The starting design is a 76-residue minibinder whose two helices lie against a PIN domain-containing protein from Chamaesiphon.

Starting design: NEKEEEEKYDKKVVKQGMSVVPEWLEAVEEIEEAAEKGDGDDSKEELEELVIELLEKLNTFLKKLAKIIKRKMANN

Target: MKILIDAQCFLWWFVEPDRLSAPTIAAISDETNSIWFSVASVCELTIKVSLGTLSLPEPIDSYLASRMKKLRAQFLDIRADQVLKLAMLPLDRFDLILLTQARVEGMTLVTANPDLADRDVEILLNESDEGNTQRMSVSQRARSELASSKSLNR

In silico complex, binder last:
């Protein structure tokens, strides 16, 4: 199957793999699956590096090139009309662009955001903990943490 | 040599794109604040034109960055 991986799961694969669930690891490790990474996620990572909320061990172009090659990942290009939508979205809603892309391309979206749902998109939710606590939406939690800290601390 | 010129270009592209991001984020915040205050249509229209201009710069940056990454993936 074709999987579209979100930026958070992409980073965790290399930096904190223990935060990926077994189904997520299985999907990424399966060589019969094709792995796609969106230019919208490149934009998201660029923003986080610019704000200082994400630190990479090398420049973003070199970092992404080496890691995408290790994953055998392919770029999912972004259309100009989708870039215009980036301007209209809050910083924590780039997942909505990924959802649209997954629907159009017939991809399974691998995401850490438990609040994403679409009738036409297969979603593989990365559940890091089988918690007994009521889960807040990832976008709701990210928005709250952004507002209080003025940075994305993930 | 060609490799050094390529790396120089790559660093320039990344640096220039990184400067666009703070400007874009500030423009989006100003539009959101203007919408909450109910500012006049002229203020909102001017801010929207600024956001569109910065988005065109962001789109150009993302296209160039994607090309650089694709090239580096193929060469390594």
């Amino acid at each position: 199957m074709k999987i579209l991986i979100d930026a958070q799961c992409f980073l965790w694969w290399f930096v904190e793999p223990d935060r990926l669930s077994a189904p997520t690891i299985a999907a990424i490790s399966d060589e019969t699956n094709s792995i796609w990474f969106s230019v919208a996620s490149v934009c998201e990572l660029t923003i986080k590096v610019s704000l200082g909320t994400l630190s990479l061990p090398e420049p973003i172009d070199s970092y992404l090139a080496s890691r995408m090659k290790k994953l055998r990942a392919q770029f999912l290009d972004i259309r100009a009309d989708q870039v215009l939508k980036l301007a209209m979205l809050p910083l924590d809603r780039f997942d909505l662009i990924l959802l649209t892309q997954a629907r159009v391309e017939g991809m399974t979206l691998v995401t850490a955001n438990p609040d994403l749902a679409d009738r036409d998109v297969e979603i593989l939710l990365n559940e890091s903990d089988e918690g007994n606590t009521q889960r807040m939406s990832v976008s709701q939690r990210a928005r709250s943490e952004l507002a209080s800290s003025k940075s994305l601390n993930r | 040599n060609e490799k050094e010129e390529e790396e120089k270009y790559d660093k320039k592209v990344v640096k220039q794109g990184m400067s666009v991001v703070p400007e874009w984020l500030e423009a989006v915040e100003e539009i959101e604040e203007a919408a909450e205050k109910g500012d006049g249509d002229d203020s909102k229209e001017e801010l929207e034109e600024l956001v569109i201009e910065l988005l065109e710069k962001l789109n150009t940056f993302l296209k160039k960055l994607a090309k650089i990454i694709k090239r580096k993936m193929a060469n390594n």

On the binder's first helix, Met18, Val21, Trp24 and Leu25 cover a largely nonpolar patch that includes target Thr46, Ile47, Leu51 and Leu91. The second helix runs from target Ala87 and Val83, past Cys43, to Phe75 and Met68. Binder Lys70 and Lys72 form salt bridges with target Asp77 and Asp61, respectively.

All structures and outcomes here are computed rather than measured, with binding predicted from a model's score for the interface.

## Trial 1

What does p.Gly17Val + p.Lys63Arg do to the starting design?

Result: The pair scores above the start and becomes the current lead. On the first helix, Gly17 has no stable contact, whereas Val17 rests against target Thr46. On the second, Arg63 only grazes target Ile78, and binder Leu58, Phe61 and Leu62 lose some packing. Valine may help by adding nonpolar surface and stiffening the helix, but neither edit is tested alone.

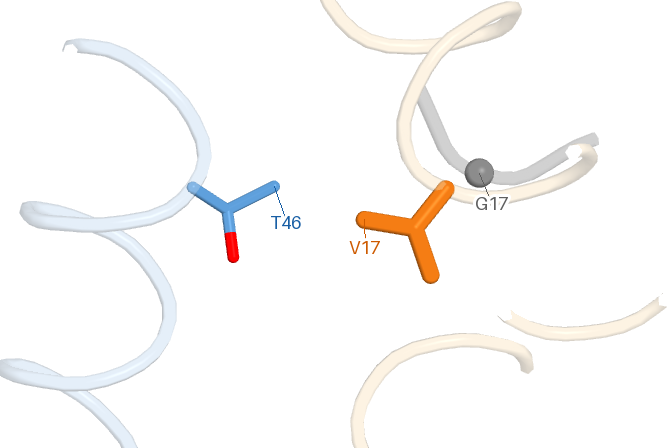
The p.Gly17Val edit beside target Thr46, with old side chains gray, new ones orange and target residues blue. The close-ups each come from a single predicted structure, whose polar contacts are dashed; the discussion ignores those that don't recur across predictions.

## Trial 2

How does p.Val21Thr + p.Met73Glu fare?

Result: It is far inferior by the score. In the current lead, binder Val21 touches target Ile47 and Ser50, while Met73, late in the second helix, touches target Ala65 and Met68. The variant cannot be placed reliably. Both edits add polarity at packing sites, so either could be responsible.

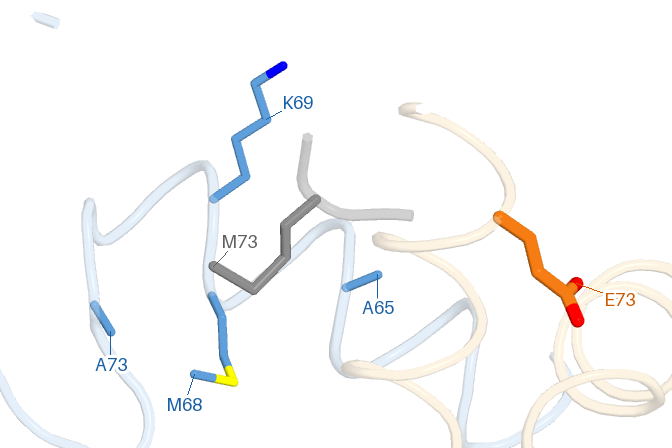
The p.Met73Glu edit, overlaid on the earlier pose, with target Ala65, Met68, Lys69 and Ala73.

## Trial 3

What follows from p.Val14Gln + p.Val17Pro?

Result: The pair is computed to be strongly unfavorable. These first-helix valines lie against target Asp61 and Thr46, respectively, and no dependable pose emerges without them. Proline lacks the backbone NH that a helix uses for hydrogen bonding, a plausible cause, though the glutamine may contribute.

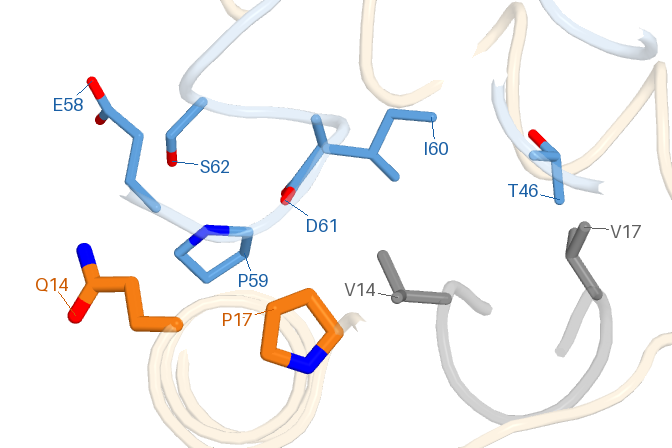
The p.Val14Gln + p.Val17Pro edits, overlaid on the earlier pose, with target residues including Thr46 and Asp61.

## Trial 4

What does p.Met73Glu do alone?

Result: It scores far below the current lead. Its placement is uncertain, but this edit by itself suffices for a large loss. The likely reason is that a carboxylate is costly to strip of water and replaces methionine poorly against target Ala65 and Met68.

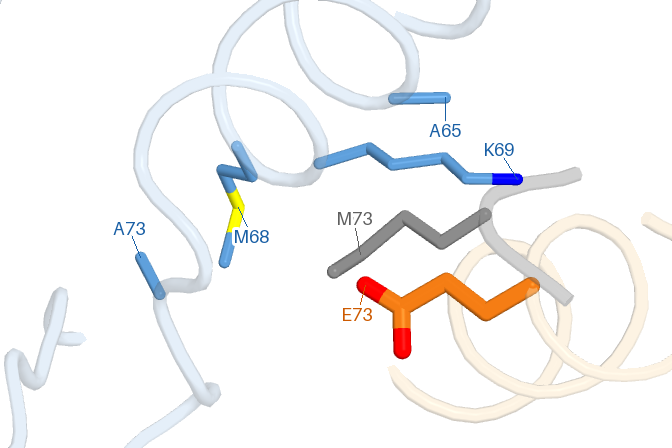
The single p.Met73Glu edit, overlaid on the earlier pose, near target Ala65, Met68, Lys69 and Ala73.

## Trial 5

How does p.Leu25Gln + p.Leu65Val compare?

Result: By the score, it is far inferior to the current lead. Binder Leu25 nestles among target Ile47, Leu51 and Leu91, and binder Leu65 meets target Asp61. The variant has no trustworthy pose. A polar amide may suit that greasy cluster badly, while valine is shorter and less helix-friendly than leucine.

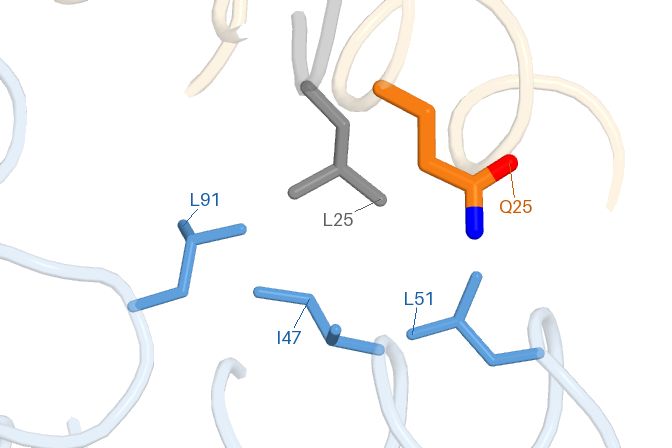
The p.Leu25Gln edit, overlaid on the earlier pose, with target Ile47, Leu51 and Leu91.

## Trial 6

What happens with p.Asn59Val + p.Ala66Val?

Result: The pair is computed to be favorable and joins the current lead. On the second helix, Val59 keeps asparagine's contact with target Val83, and Val66 presses on target Phe75, which alanine only brushes. Binder Leu58 regains target Cys43, and binder Arg63 gains a salt bridge to target Asp77 and a hydrogen bond to the target's Ile78 backbone. Binder Lys70 loses its salt bridge and Ile68 its packing. Better nonpolar matching may explain the gain, though each edit's share is unknown.

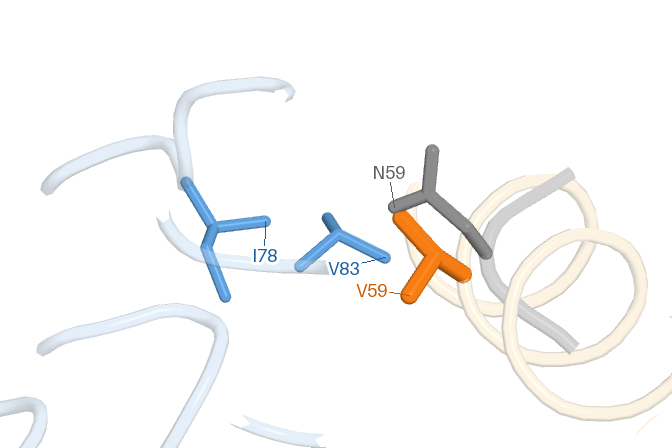
The p.Asn59Val edit with target Ile78 and Val83.

## Trial 7

Where does p.Val17Thr + p.Met73Glu land?

Result: It scores far below the current lead. Binder Val17 normally meets target Thr46, and binder Met73 meets target Ala65 and Met68, but the variant's contacts are unresolved. Glu73 probably accounts for much of the loss, given trial 4, leaving threonine's effect unknown.

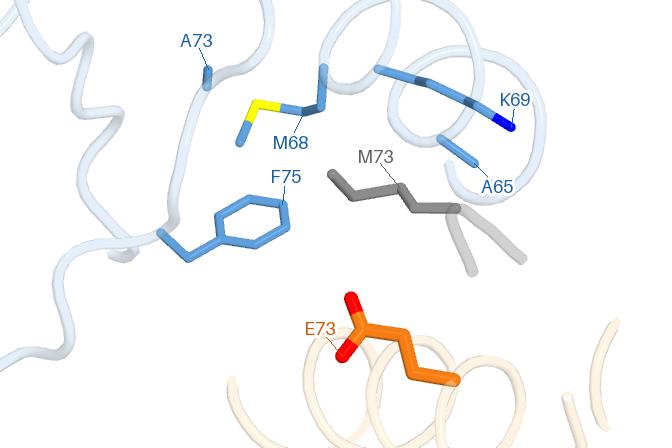
The p.Met73Glu edit, overlaid on the earlier pose, with target residues including Ala65, Met68 and Phe75.

## Trial 8

What is the effect of p.Val14Ser + p.Ile68Phe?

Result: The combination is computed to be very unfavorable. Binder Val14 leans on target Asp61, which binder Ile68 only skims. With no reliable pose for the variant, lost packing from the small serine and crowding from the phenylalanine ring both remain guesses.

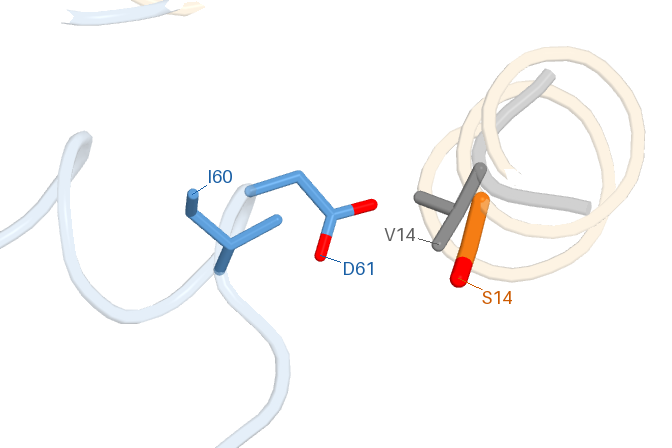
The p.Val14Ser edit with target Ile60 and Asp61.

## Trial 9

How does p.Met18Lys fare?

Result: It scores about level with the current lead and is not carried forward. Binder Met18 lies against target Thr46 and Val49, whereas lysine finds no lasting partner. The methionine's packing therefore seems dispensable in this setting.

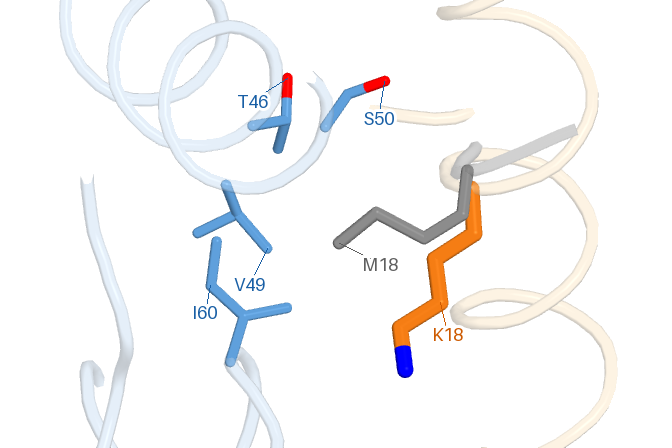
The p.Met18Lys edit with target Thr46, Val49, Ser50 and Ile60.

## Trial 10

What does p.Met18Lys + p.Val21Thr do?

Result: This pair is far inferior by the score. The original residues together cover target Thr46, Ile47, Val49 and Ser50, and the variant cannot be positioned with confidence. Since Lys18 alone is tolerated, the cause may be Thr21 or the effect of making neighboring helix turns polar together.

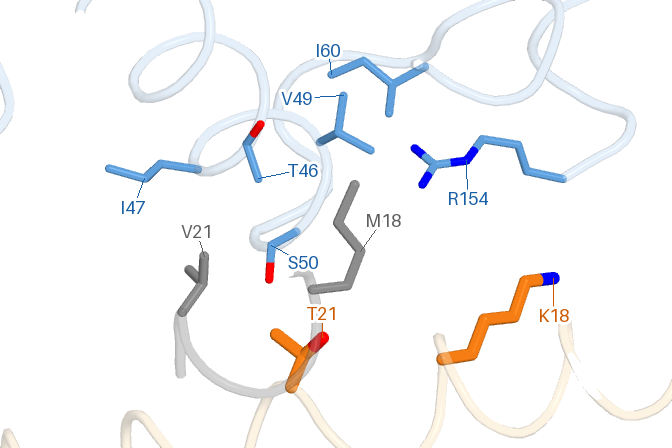
The p.Met18Lys + p.Val21Thr edits, overlaid on the earlier pose, with target residues including Thr46, Ile47, Val49 and Ser50.

## Trial 11

What comes of p.Val14Trp + p.Val21Ser?

Result: The variant scores far below the current lead. Its pose is uncertain. Tryptophan may be too bulky where binder Val14 meets target Asp61, and serine may give up binder Val21's packing against target Ile47 and Ser50, but the effects cannot be separated.

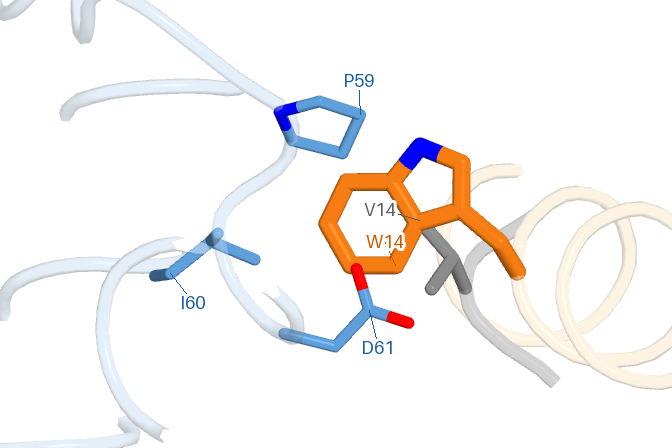
The p.Val14Trp edit with target Pro59, Ile60 and Asp61.

## Trial 12

How does p.Trp24Tyr compare?

Result: It is superior by the score and enters the current lead. Both rings contact target Ile47 and Leu91. The new contacts arise elsewhere, as binder Val28 reaches target Leu91 and binder Val51 reaches target Ala87. The smaller ring may let both helices settle closer.

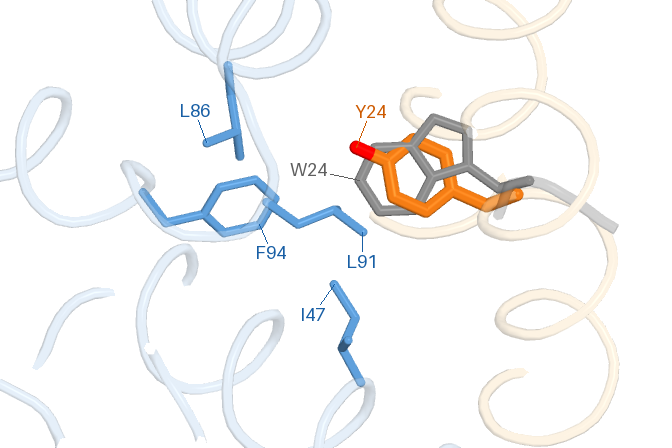
The p.Trp24Tyr edit with target Ile47, Leu86, Leu91 and Phe94.

## Trial 13

What happens with p.Val21Thr + p.Leu58His?

Result: The pair is computed to be strongly unfavorable. Thr21 keeps target Ile47 and Ser50 but loses Thr46, and His58 scarcely reaches target Cys43, where leucine packs. Binder Tyr24 and Leu25 lose their packing with target Leu91, although Tyr24 gains a hydrogen bond to its backbone. Binder Glu32 also nears the like-charged target Asp92. The added polarity may unsettle the wider interface.

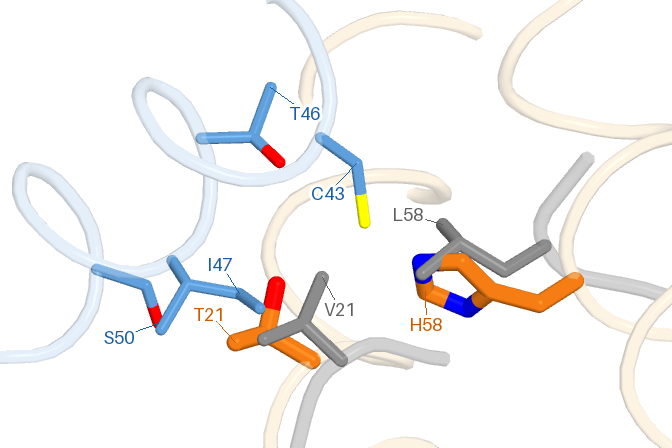
The p.Val21Thr + p.Leu58His edits with target Cys43, Thr46, Ile47 and Ser50.

## Trial 14

What does p.Val21Thr do alone?

Result: It is roughly equivalent by the score, and the current lead keeps valine. Threonine has a similar branched shape and still touches target Ile47 and Ser50. This implicates His58, alone or with Thr21, in trial 13. It also suggests a combined effect in trial 10, although that design has Trp24.

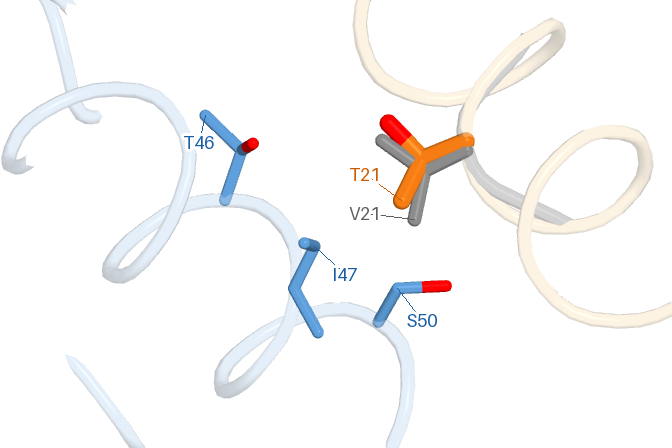
The p.Val21Thr edit with target Thr46, Ile47 and Ser50.

## Trial 15

Where does p.Glu46Ala + p.Met73Glu land?

Result: It scores far below the current lead. Binder position 46 makes no stable contact either way. Glu73 touches target Met68 and Lys69 but loses target Ala65 and the backbone hydrogen bond with Lys69. The pose shifts, and binder Met18 and Val28 lose contacts. Glu73 is again the likely cause.

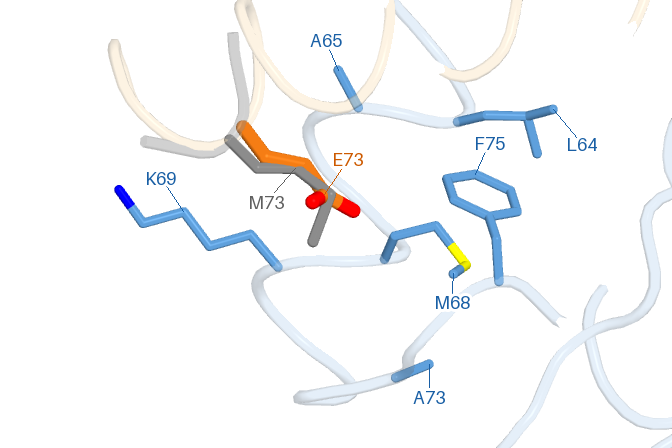
The p.Met73Glu edit with target residues including Ala65, Met68 and Lys69.

## Trial 16

What is the effect of p.Glu56Lys?

Result: By the score, it is far inferior to the current lead. On the second helix, Glu56 only grazes target Val83 and Leu84, while lysine rests on Leu84. These contacts do not explain the loss, though the charge reversal may matter.

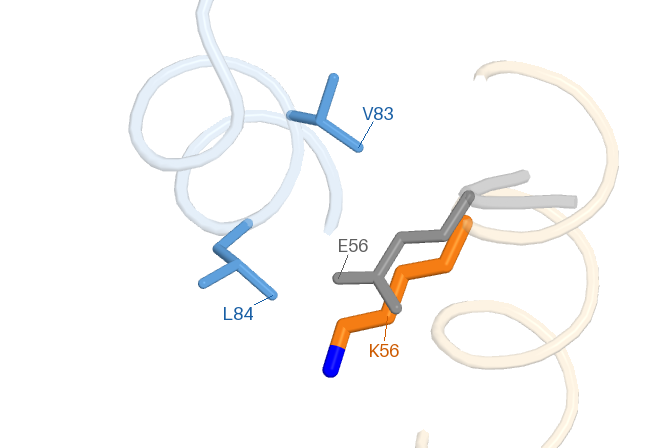
The p.Glu56Lys edit with target Val83 and Leu84.

## The final design

The best design carries p.Gly17Val + p.Trp24Tyr + p.Asn59Val + p.Lys63Arg + p.Ala66Val. It scores far above the start, and its interface is predicted with confidence.

Final design: NEKEEEEKYDKKVVKQVMSVVPEYLEAVEEIEEAAEKGDGDDSKEELEELVIELLEKLVTFLRKLVKIIKRKMANN

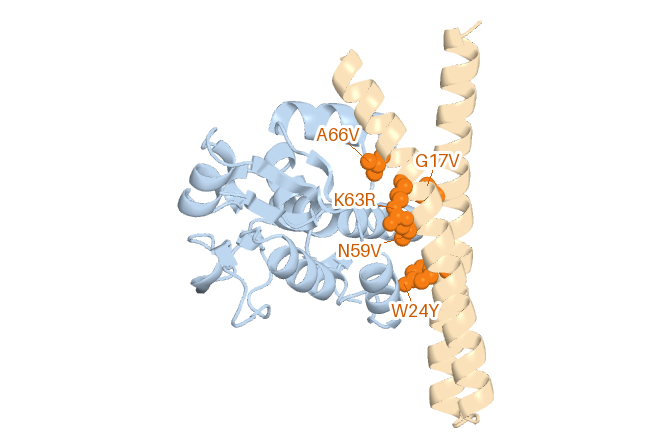
The final complex, with the target pale blue, the binder pale orange and side chains that differ from the start as orange spheres.

The predictions favor a mostly nonpolar face across both binder helices. On the first, that means valine-sized residues at 17 and 21 against target Thr46 and Ile47, with Leu25 and tyrosine rather than tryptophan at 24 near target Leu91. On the second, binder Leu58, Val59, Val66 and Met73 meet target Cys43, Val83, Phe75 and Met68, respectively. Binder Arg63 and Lys72 supply positive charges for target Asp77 and Asp61. Of the retained edits, only Tyr24 is tested alone, so the others are supported as pairs.

The predictions most clearly disfavor glutamate at binder position 73 and lysine at 56. Paired edits also caution against Pro17, Gln25, His58 and replacing Val14. Lys18 and Thr21 are each tolerated alone, but the predictions favor keeping at least one of these binder positions nonpolar.